Q: What chemical problem does this site pose for a binder?

A: The target, a universal stress protein from a Flavobacteriales bacterium, offers a mixed surface of helices, strands and loops. Greasy side chains lie among charges of both signs and exposed backbone, so a binder has to cover the nonpolar parts while giving buried polar groups a partner. The structures and binding outcomes discussed here all come from computer prediction, not from measurement.

Q: The binder is a nanobody, and residues are numbered sequentially along each chain, not by an antibody scheme.

The target sequence is: MKKILVALDATAADGPVIAHARSIAKAFGAQLRLVHVAAPHPDFVGFEAGPQYIRDARAEELKHEHAELLRWRDVLQAEGLEVDMHLVMGPTVETLTAEAEKYQADLIVLGSHGRHGLARLFADSVSEEVLKEHRWPLYIIPTPSEA

The starting design is: EVQLLESGGGLVQAGDSLRLSCAASGRTSYIATMGWFRQAPGKEREFVAAIYWYSDSTYYADSVKGRFTISRDNAKNTVYLQMNSLKPEDTAIYYCAAQDIVGYSDSRDASSYDYWGQGTQVTVSS

Here is the predicted structure of the unmutated complex.
């Protein structure tokens, strides 16, 4: 166990996921890569760009998410862990698996819910088959359901 | 409302280096991804490299990995393509492009890019 990829929403809901990933990394002397995949909004995928207020909100969201990942990286690095972070743009499952493959992850840590949670990643058969094809061990942290 | 202006193209010899620049102006906060594409005569436009606007993650076509480097100057809203060890096969018109922050998809897919520059010619002679 040397390389742990941590799939995050870049929100306060990440606390439990990060806490467990930190404990695993300390126990194995492993490095962490914090990853947030910024997927396009479902209502605007394809032929239409959203209204300007949606673009303004999205720009602020990405700035906040990037800052949140940097903050967690810095906190974990200050504890002596080997940590980096990646905010990447694209479809969630395809992009997450590409990052895990590029990183050569030994483990993916994710929440049970949330945008990068197990429930979302297995929401459709295409996403499920992509994850099964790559066969990473998944460590799933219970997190609150949004609805 | 995003405008892109390429510069730095020219005629060079095989083995030389060249740096392309792409200056973004207008509503640059609405950019998700900056990419470089190229089109040789009689060929389809092909992906070269991409960099995310809100992070430092980069992607390269297999044909240019190890030779080309994409980078960004945050203060100037400018993206660069450093092209080393140029080959005659690299001869093409090079286009800078950007994906919109709301409608983006695969950064390697030219059809997902909303804003395009005019292109700059790179010619590599043997």
């Amino acid at each position: 166990m040397k390389k742990i990829l941590v799939a995050l929403d870049a929100t306060a809901a990440d606390g439990p996921v990060i806490a467990h990933a930190r404990s695993i990394a300390k126990a194995f002397g492993a490095q962490l890569r914090l990853v947030h995949v910024a997927a396009p909004h479902p209502d605007f995928v394809g032929f239409e760009a959203g209204p300007q207020y949606i673009r303004d909100a999205r720009a602020e969201e990405l700035k906040h998410e990037h800052a949140e990942l940097l903050r967690w990286r810095d906190v974990l690095q200050a504890e002596g862990l080997e940590v980096d972070m990646h905010l990447v743009m694209g479809p969630t499952v395809e992009t997450l698996t590409a990052e895990a493959e590029k990183y050569q992850a030994d483990l993916i840590v994710l929440g049970s819910h949330g945008r990068h949670g197990l429930a979302r990643l297995f929401a459709d058969s295409v996403s499920e088959e992509v994850l099964k094809e790559h066969r990473w061990p998944l460590y799933i942290i219970p997190t609150p359901s949004e609805a | 409302e995003v405008q892109l202006l390429e510069s730095g193209g020219g005629l060079v010899q095989a083995g030389d280096s060249l740096r392309l620049s792409c200056a973004a102006s207008g509503r640059t906060s609405y950019i998700a991804t900056m990419g470089w594409f190229r089109q040789a005569p009689g060929k389809e436009r092909e992906f070269v490299a991409a960099i995310y606007w809100y992070s430092d993650s980069t992607y390269y076509a297999d044909s240019v990995k190890g030779r080309f480097t994409i980078s960004r100057d945050n203060a100037k809203n400018t993206v660069y393509l450093q092209m080393n060890s140029l080959k005659p096969e690299d001869t093409a018109i090079y286009y800078c492009a950007a994906q919109d922050i709301v409608g983006y998809s695969d950064s390697r897919d030219a059809s997902s890019y909303d804003y395009w520059g005019q292109g700059t010619q790179v010619t590599v002679s043997s």

How do the two meet?

A: Through the nanobody's binding loops, the CDRs. CDR1 lies against the target helix carrying Gln52, Arg55 and Asp56. CDR2 meets the target strand at Leu87 to Met89, and CDR3 spans that helix and the neighbouring loops.

Q: What happens when binder Ser55, in CDR2, goes to Phe?

A: Predicted binding is much weaker. Serine sits against target Leu87 and hydrogen bonds to its backbone. Phenylalanine cannot make that bond and may be too bulky here, but the mutant has no reliable modelled pose to confirm this.

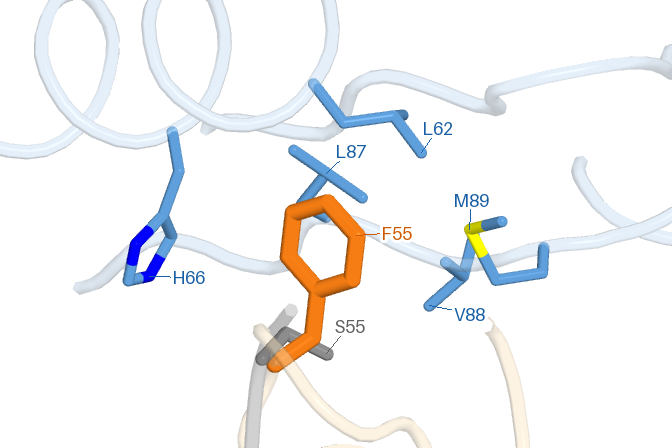
Ser55 to Phe, overlaid on the earlier design's pose near target Leu87, Val88 and Met89, with the old side chain gray, the new one orange and target residues blue. Each close-up shows one of several predicted models, with close polar atoms joined by dashes; the text goes by what most predictions agree on, which may be fewer bonds.

Q: And binder Asp114 to Ile, in CDR3?

A: The modelled interaction gets stronger. Aspartate has no lasting contact with the target, whereas isoleucine rests against target Phe47, Glu48 and Ala49. It probably helps by covering nonpolar surface and removing a negative charge near that glutamate. This mutant becomes the best design so far.

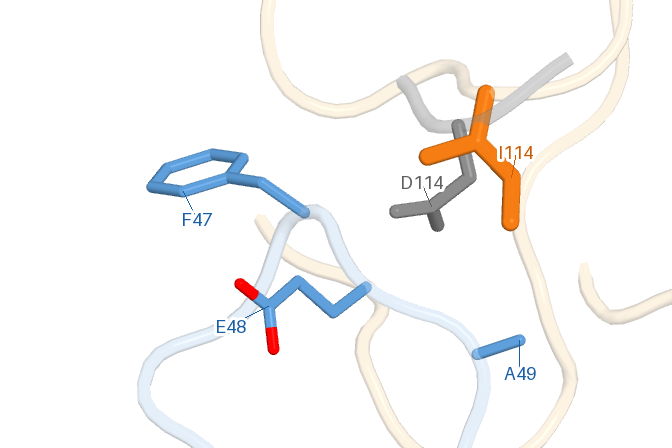
Asp114 to Ile, with target Phe47, Glu48 and Ala49.

Q: What about binder Ser111 to Asp, in the same loop?

A: Predicted binding is about the same. Both residues only graze target Phe47, so the new charge seems to find nothing to pair with or disturb. Serine stays.

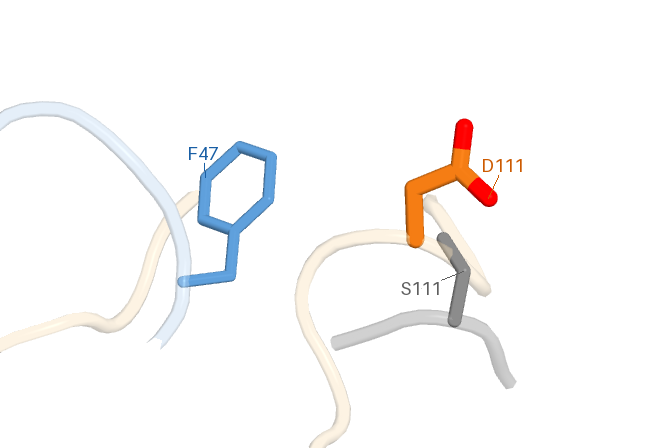
Ser111 to Asp, with target Phe47.

Q: How does binder Tyr30 to Glu fare, in CDR1?

A: It is predicted to weaken binding greatly. Tyrosine lies against target Arg55 and Asp56, hydrogen bonding to the latter. Glutamate gains a salt bridge to Arg55 and a hydrogen bond to target Gln52, but brings its negative charge close to Asp56. Binder Glu1 also loses its salt bridge to Arg55, and contacts with target Ala49 disappear. Repulsion plausibly outweighs the new bonds, and the mutation is dropped.

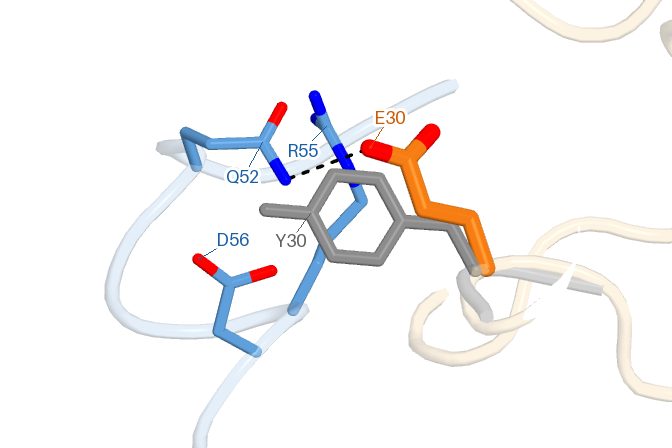
Tyr30 to Glu, with target Gln52, Arg55 and Asp56.

Q: What does binder Gly103 to Leu do, in CDR3?

A: The modelled interaction hardly changes. Glycine only brushes the target loop, while leucine settles against its Phe47, Glu48 and Ala49. However, binder Val102 loses target Ile54, binder Asp100 loses Ala49, and the salt bridge from binder Glu1 goes. Gains and losses appear to cancel, and glycine is retained.

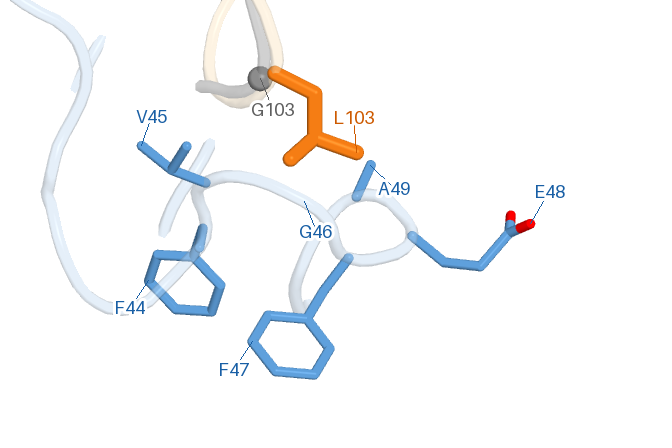
Gly103 to Leu, with the target loop from Phe44 to Ala49.

Q: And its neighbour, binder Tyr104 to Ser?

A: The predicted effect is negative. Tyrosine lies against target Ala39, Pro40 and Met89, and hydrogen bonds to target Arg58 and the backbone of Ala38 and Ala39. Serine manages only a faint touch on Pro40. It is presumably too short to replace either the ring or its polar tip, so tyrosine stays.

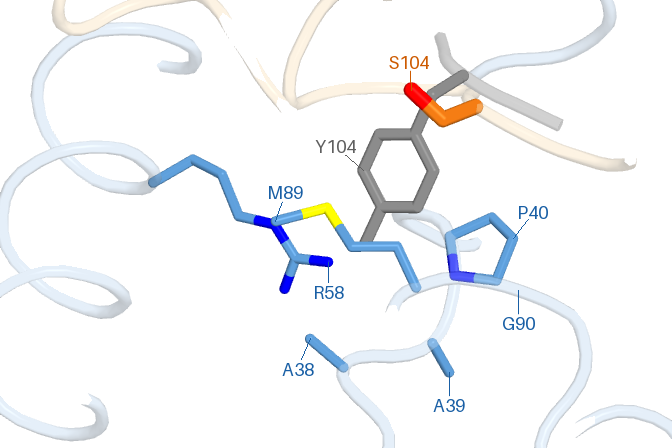
Tyr104 to Ser, with target Ala38, Ala39, Pro40, Arg58 and Met89.

Q: What comes of binder Ser57 to Tyr, in CDR2?

A: This mutation is predicted to strengthen binding. Serine scarcely reaches target His86 and Val88. Tyrosine lies across both and extends to a target helix, contacting Glu99 and hydrogen bonding to it and Lys102. That apparently outweighs the loss of binder Tyr59's bond to Glu99 and some contact between binder Ser55 and target Leu87. Tyr57 joins Ile114 in the best design so far.

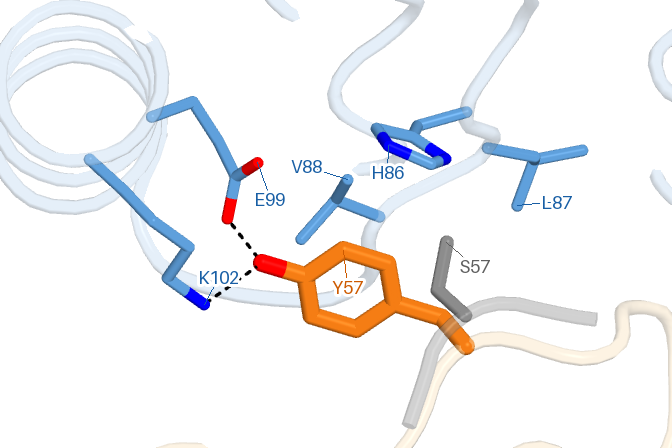
Ser57 to Tyr, with target His86, Val88, Glu99 and Lys102.

Q: What about binder Tyr30 to Asn?

A: The predicted effect is roughly neutral. Asparagine gives up tyrosine's hydrogen bond to target Asp56, forms one to target Gln52 and still touches target Arg55. Binder Arg27 gains contact with Gln52, while binder Glu1 and Tyr54 lose polar contacts. The ring thus looks dispensable, which suggests that glutamate's trouble is its charge. Tyr30 is retained in the best design so far.

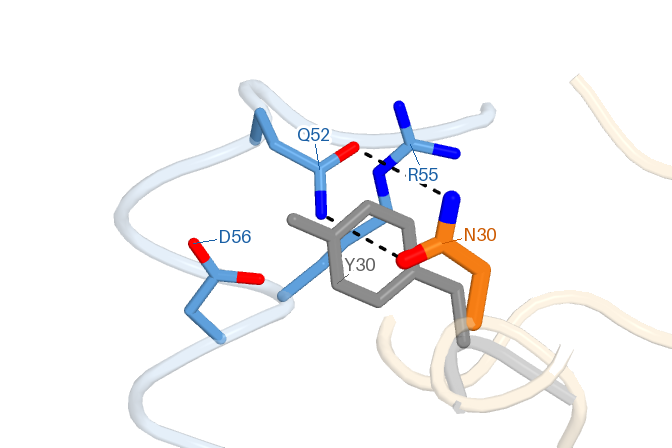
Tyr30 to Asn, with target Gln52, Arg55 and Asp56.

Q: And binder Tyr52 to Asn, in CDR2?

A: Predicted binding is stronger. Asparagine loses tyrosine's contact with target Val88 but still touches target Met89 and hydrogen bonds to its backbone. Binder Tyr59 now bonds to that backbone too, and binder Ser55 settles back against target Leu87, although binder Ala32 loses Met89. The smaller residue may let the loop fit the strand better. Asn52 is carried forward.

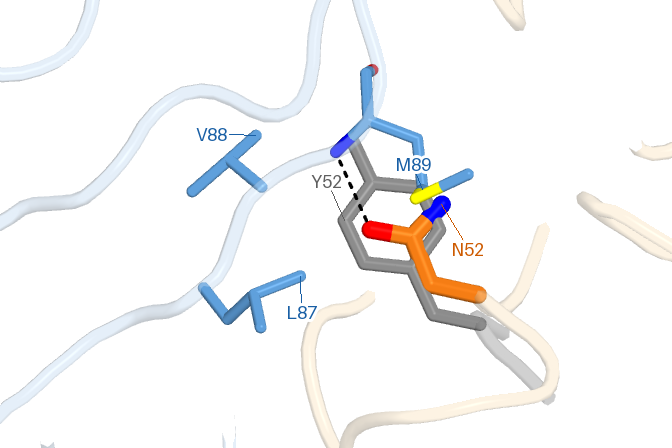
Tyr52 to Asn, with target Leu87, Val88 and Met89.

Q: What does binder Tyr57 to Asn do?

A: The modelled interaction gets much weaker. Asparagine keeps the contact with target Val88 and the hydrogen bond to target Glu99, but no longer reaches target His86 or Lys102. Binder Tyr59 also loses its bond to the backbone of target Met89. A polar group alone seems a poor substitute for the ring.

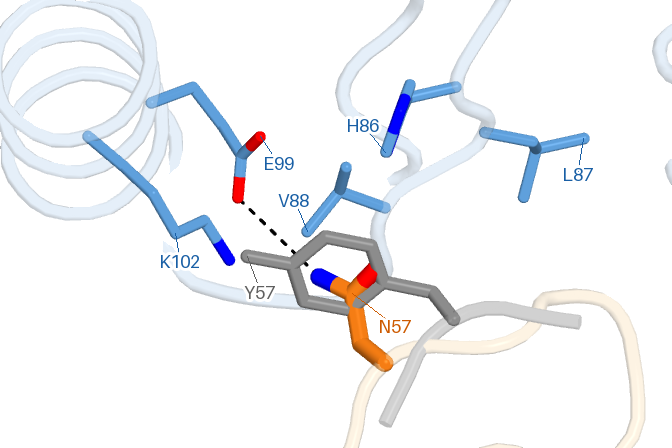
Tyr57 to Asn, with target His86, Val88, Glu99 and Lys102.

Q: And binder Tyr57 to Thr?

A: That is predicted to weaken binding. Threonine trades tyrosine's contacts for a hydrogen bond to the backbone of target Leu87, and binder Tyr59 again loses its backbone bond. Serine, asparagine and threonine probably all lack the reach to span strand and helix, though the contacts do not explain why threonine suffers less than asparagine. Tyr57 stays.

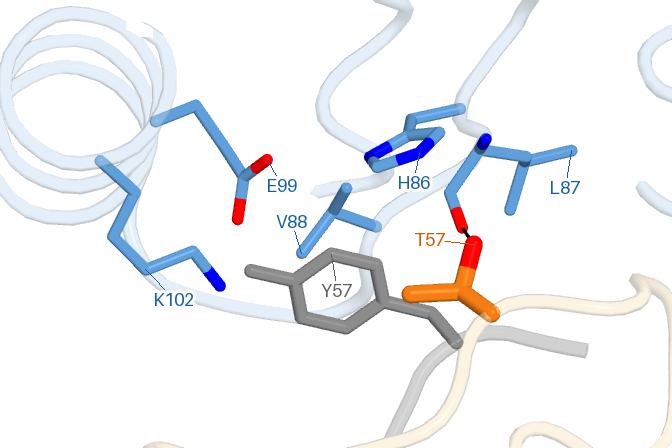
Tyr57 to Thr, with target His86, Leu87, Val88, Glu99 and Lys102.

Q: What happens with binder Tyr30 to Ser and Asp100 to Glu together?

A: The predicted effect is positive. Serine keeps contact with target Arg55 but lets go of target Gln52 and Asp56, and binder Arg27 moves against Gln52. In CDR3, glutamate preserves aspartate's salt bridge to Arg55 and also lies along that side chain, giving up target Ala49 and Gly50. Binder Ile114 loses Ala49 as well. The pair may fit better around the arginine, but neither mutation can be credited separately. Both enter the best design so far.

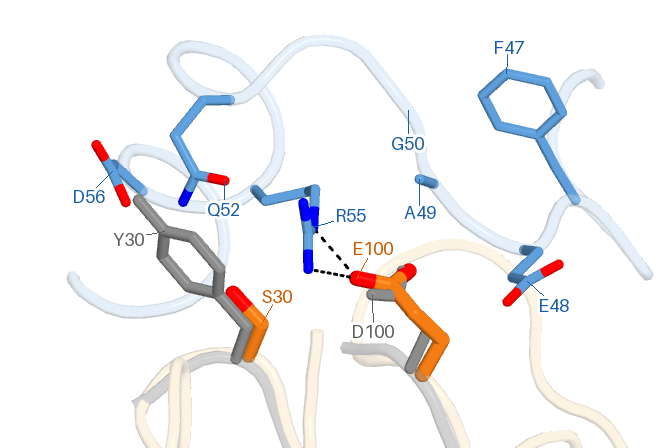
Tyr30 to Ser and Asp100 to Glu, with target Ala49, Gly50, Gln52, Arg55 and Asp56.

Q: How does binder Val102 to Leu fare, in CDR3?

A: Predicted binding is far weaker. Valine nestles among target Phe44, Ile54, Arg55 and Arg58, and the leucine mutant yields no trustworthy pose. Leucine is also hydrophobic but is longer and branches farther out, so shape is the likely problem. Valine stays.

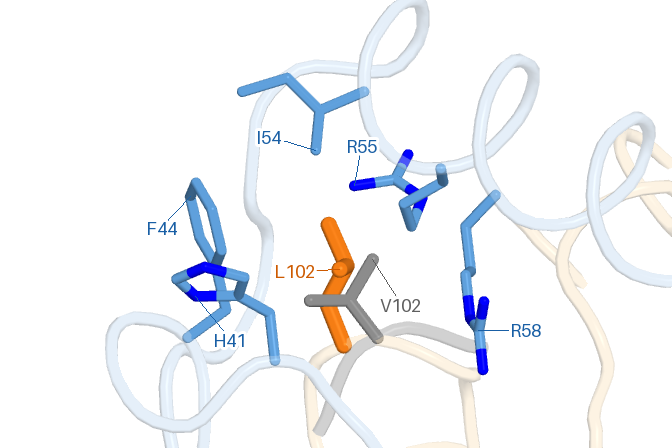
Val102 to Leu, with target Phe44, Ile54, Arg55 and Arg58.

Q: What about binder Ile114 to Arg?

A: The predicted effect is strongly negative. Isoleucine rests against target Glu48, whereas arginine only skims Glu48 and Ala49 and forms no salt bridge. Binder Val102 loses target Ile54, binder Glu100 lies less closely against target Arg55, and binder Asn52 shifts its backbone bond from target Met89 to Leu87. With aspartate also poorer here, the position seems to prefer a nonpolar residue, and isoleucine is kept.

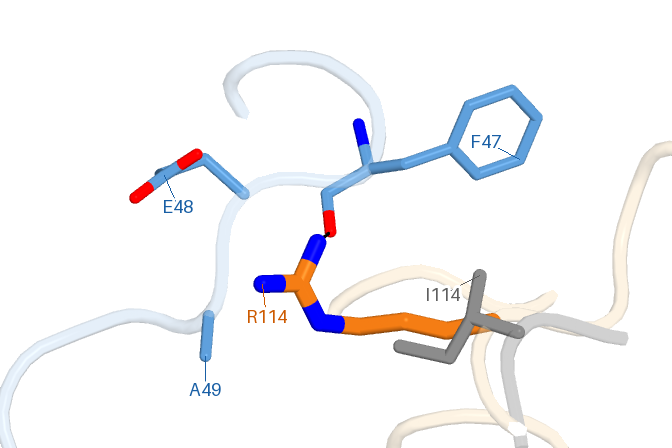
Ile114 to Arg, with target Phe47, Glu48 and Ala49.

Q: And binder Arg27 to Glu, in CDR1?

A: The modelled interaction gets weaker. Arginine touches and hydrogen bonds to target Gln52, despite sitting near the like charge of target Arg55. Glutamate forms a salt bridge with Arg55 but abandons Gln52. The glutamine contact may be worth more than another partner for an arginine already paired with binder Glu100. Arg27 stays.

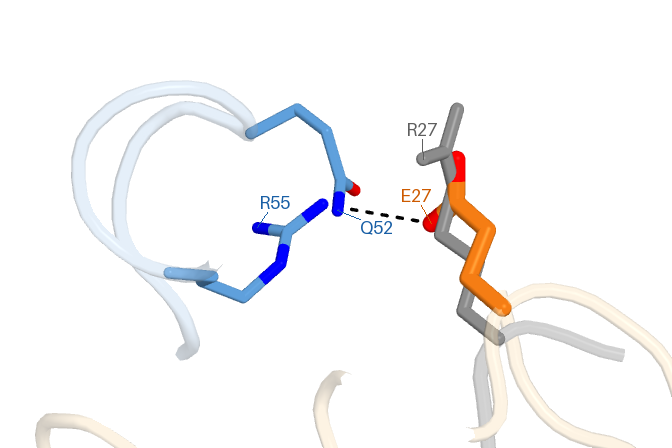
Arg27 to Glu, with target Gln52 and Arg55.

Q: What comes of binder Val102 to Phe combined with Gly103 to Glu?

A: Together they are predicted to weaken binding sharply, and neither is kept. Valine's snug site and glycine's light touch on target Gly46 and Phe47 give way to a complex that cannot be placed with confidence. Crowding by phenylalanine would fit the leucine result at 102, but the glutamate could also be responsible.

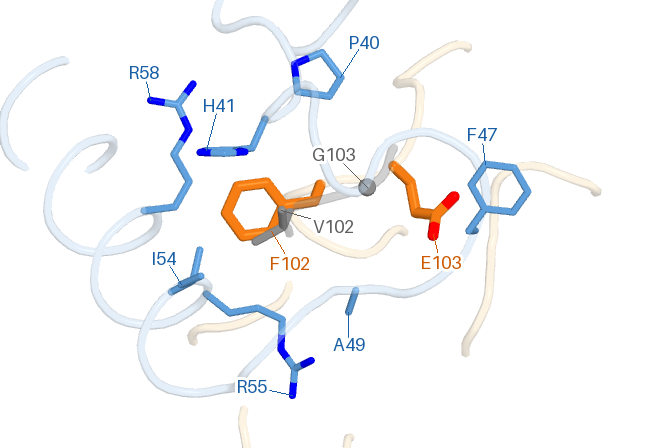
Val102 to Phe and Gly103 to Glu, with target Phe47, Ile54, Arg55 and Arg58.

Q: Which design is best overall?

A: The one combining Tyr30 to Ser, Tyr52 to Asn, Ser57 to Tyr, Asp100 to Glu and Asp114 to Ile. Its predicted binding is much stronger than the starting design's, and its interface is modelled with confidence.

Its sequence is: EVQLLESGGGLVQAGDSLRLSCAASGRTSSIATMGWFRQAPGKEREFVAAINWYSDYTYYADSVKGRFTISRDNAKNTVYLQMNSLKPEDTAIYYCAAQEIVGYSDSRDASSYIYWGQGTQVTVSS

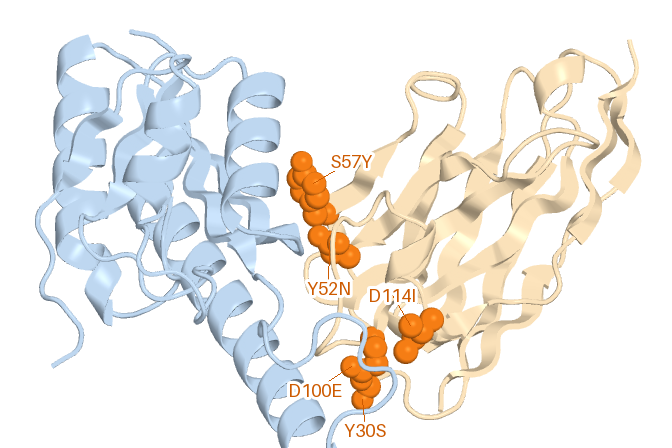
The whole final complex, with the target pale blue, the binder pale orange and the side chains that differ from the start as orange spheres.

Q: So what does this target want from a binder?

A: Along the target strand, the predictions favor small hydrogen-bonding residues at binder positions 52 and 55, with Tyr57 reaching across to target Glu99 and Lys102. In CDR3 they favor a compact Val102, Tyr104 bonded to the target's backbone and Arg58, and a nonpolar Ile114. Around target Arg55 and Gln52, they favor binder Glu100 together with Ser30, and Arg27. Binder Tyr54 and Ile101 also cover the helix near target Leu62, though neither is varied.

The predictions argue against bulk at binder positions 55 and 102, short side chains at 57 and 104, charge at 114, and glutamate at 27 or 30. On this surface, a new salt bridge can come with weaker predicted binding when it displaces another contact or brings like charges together.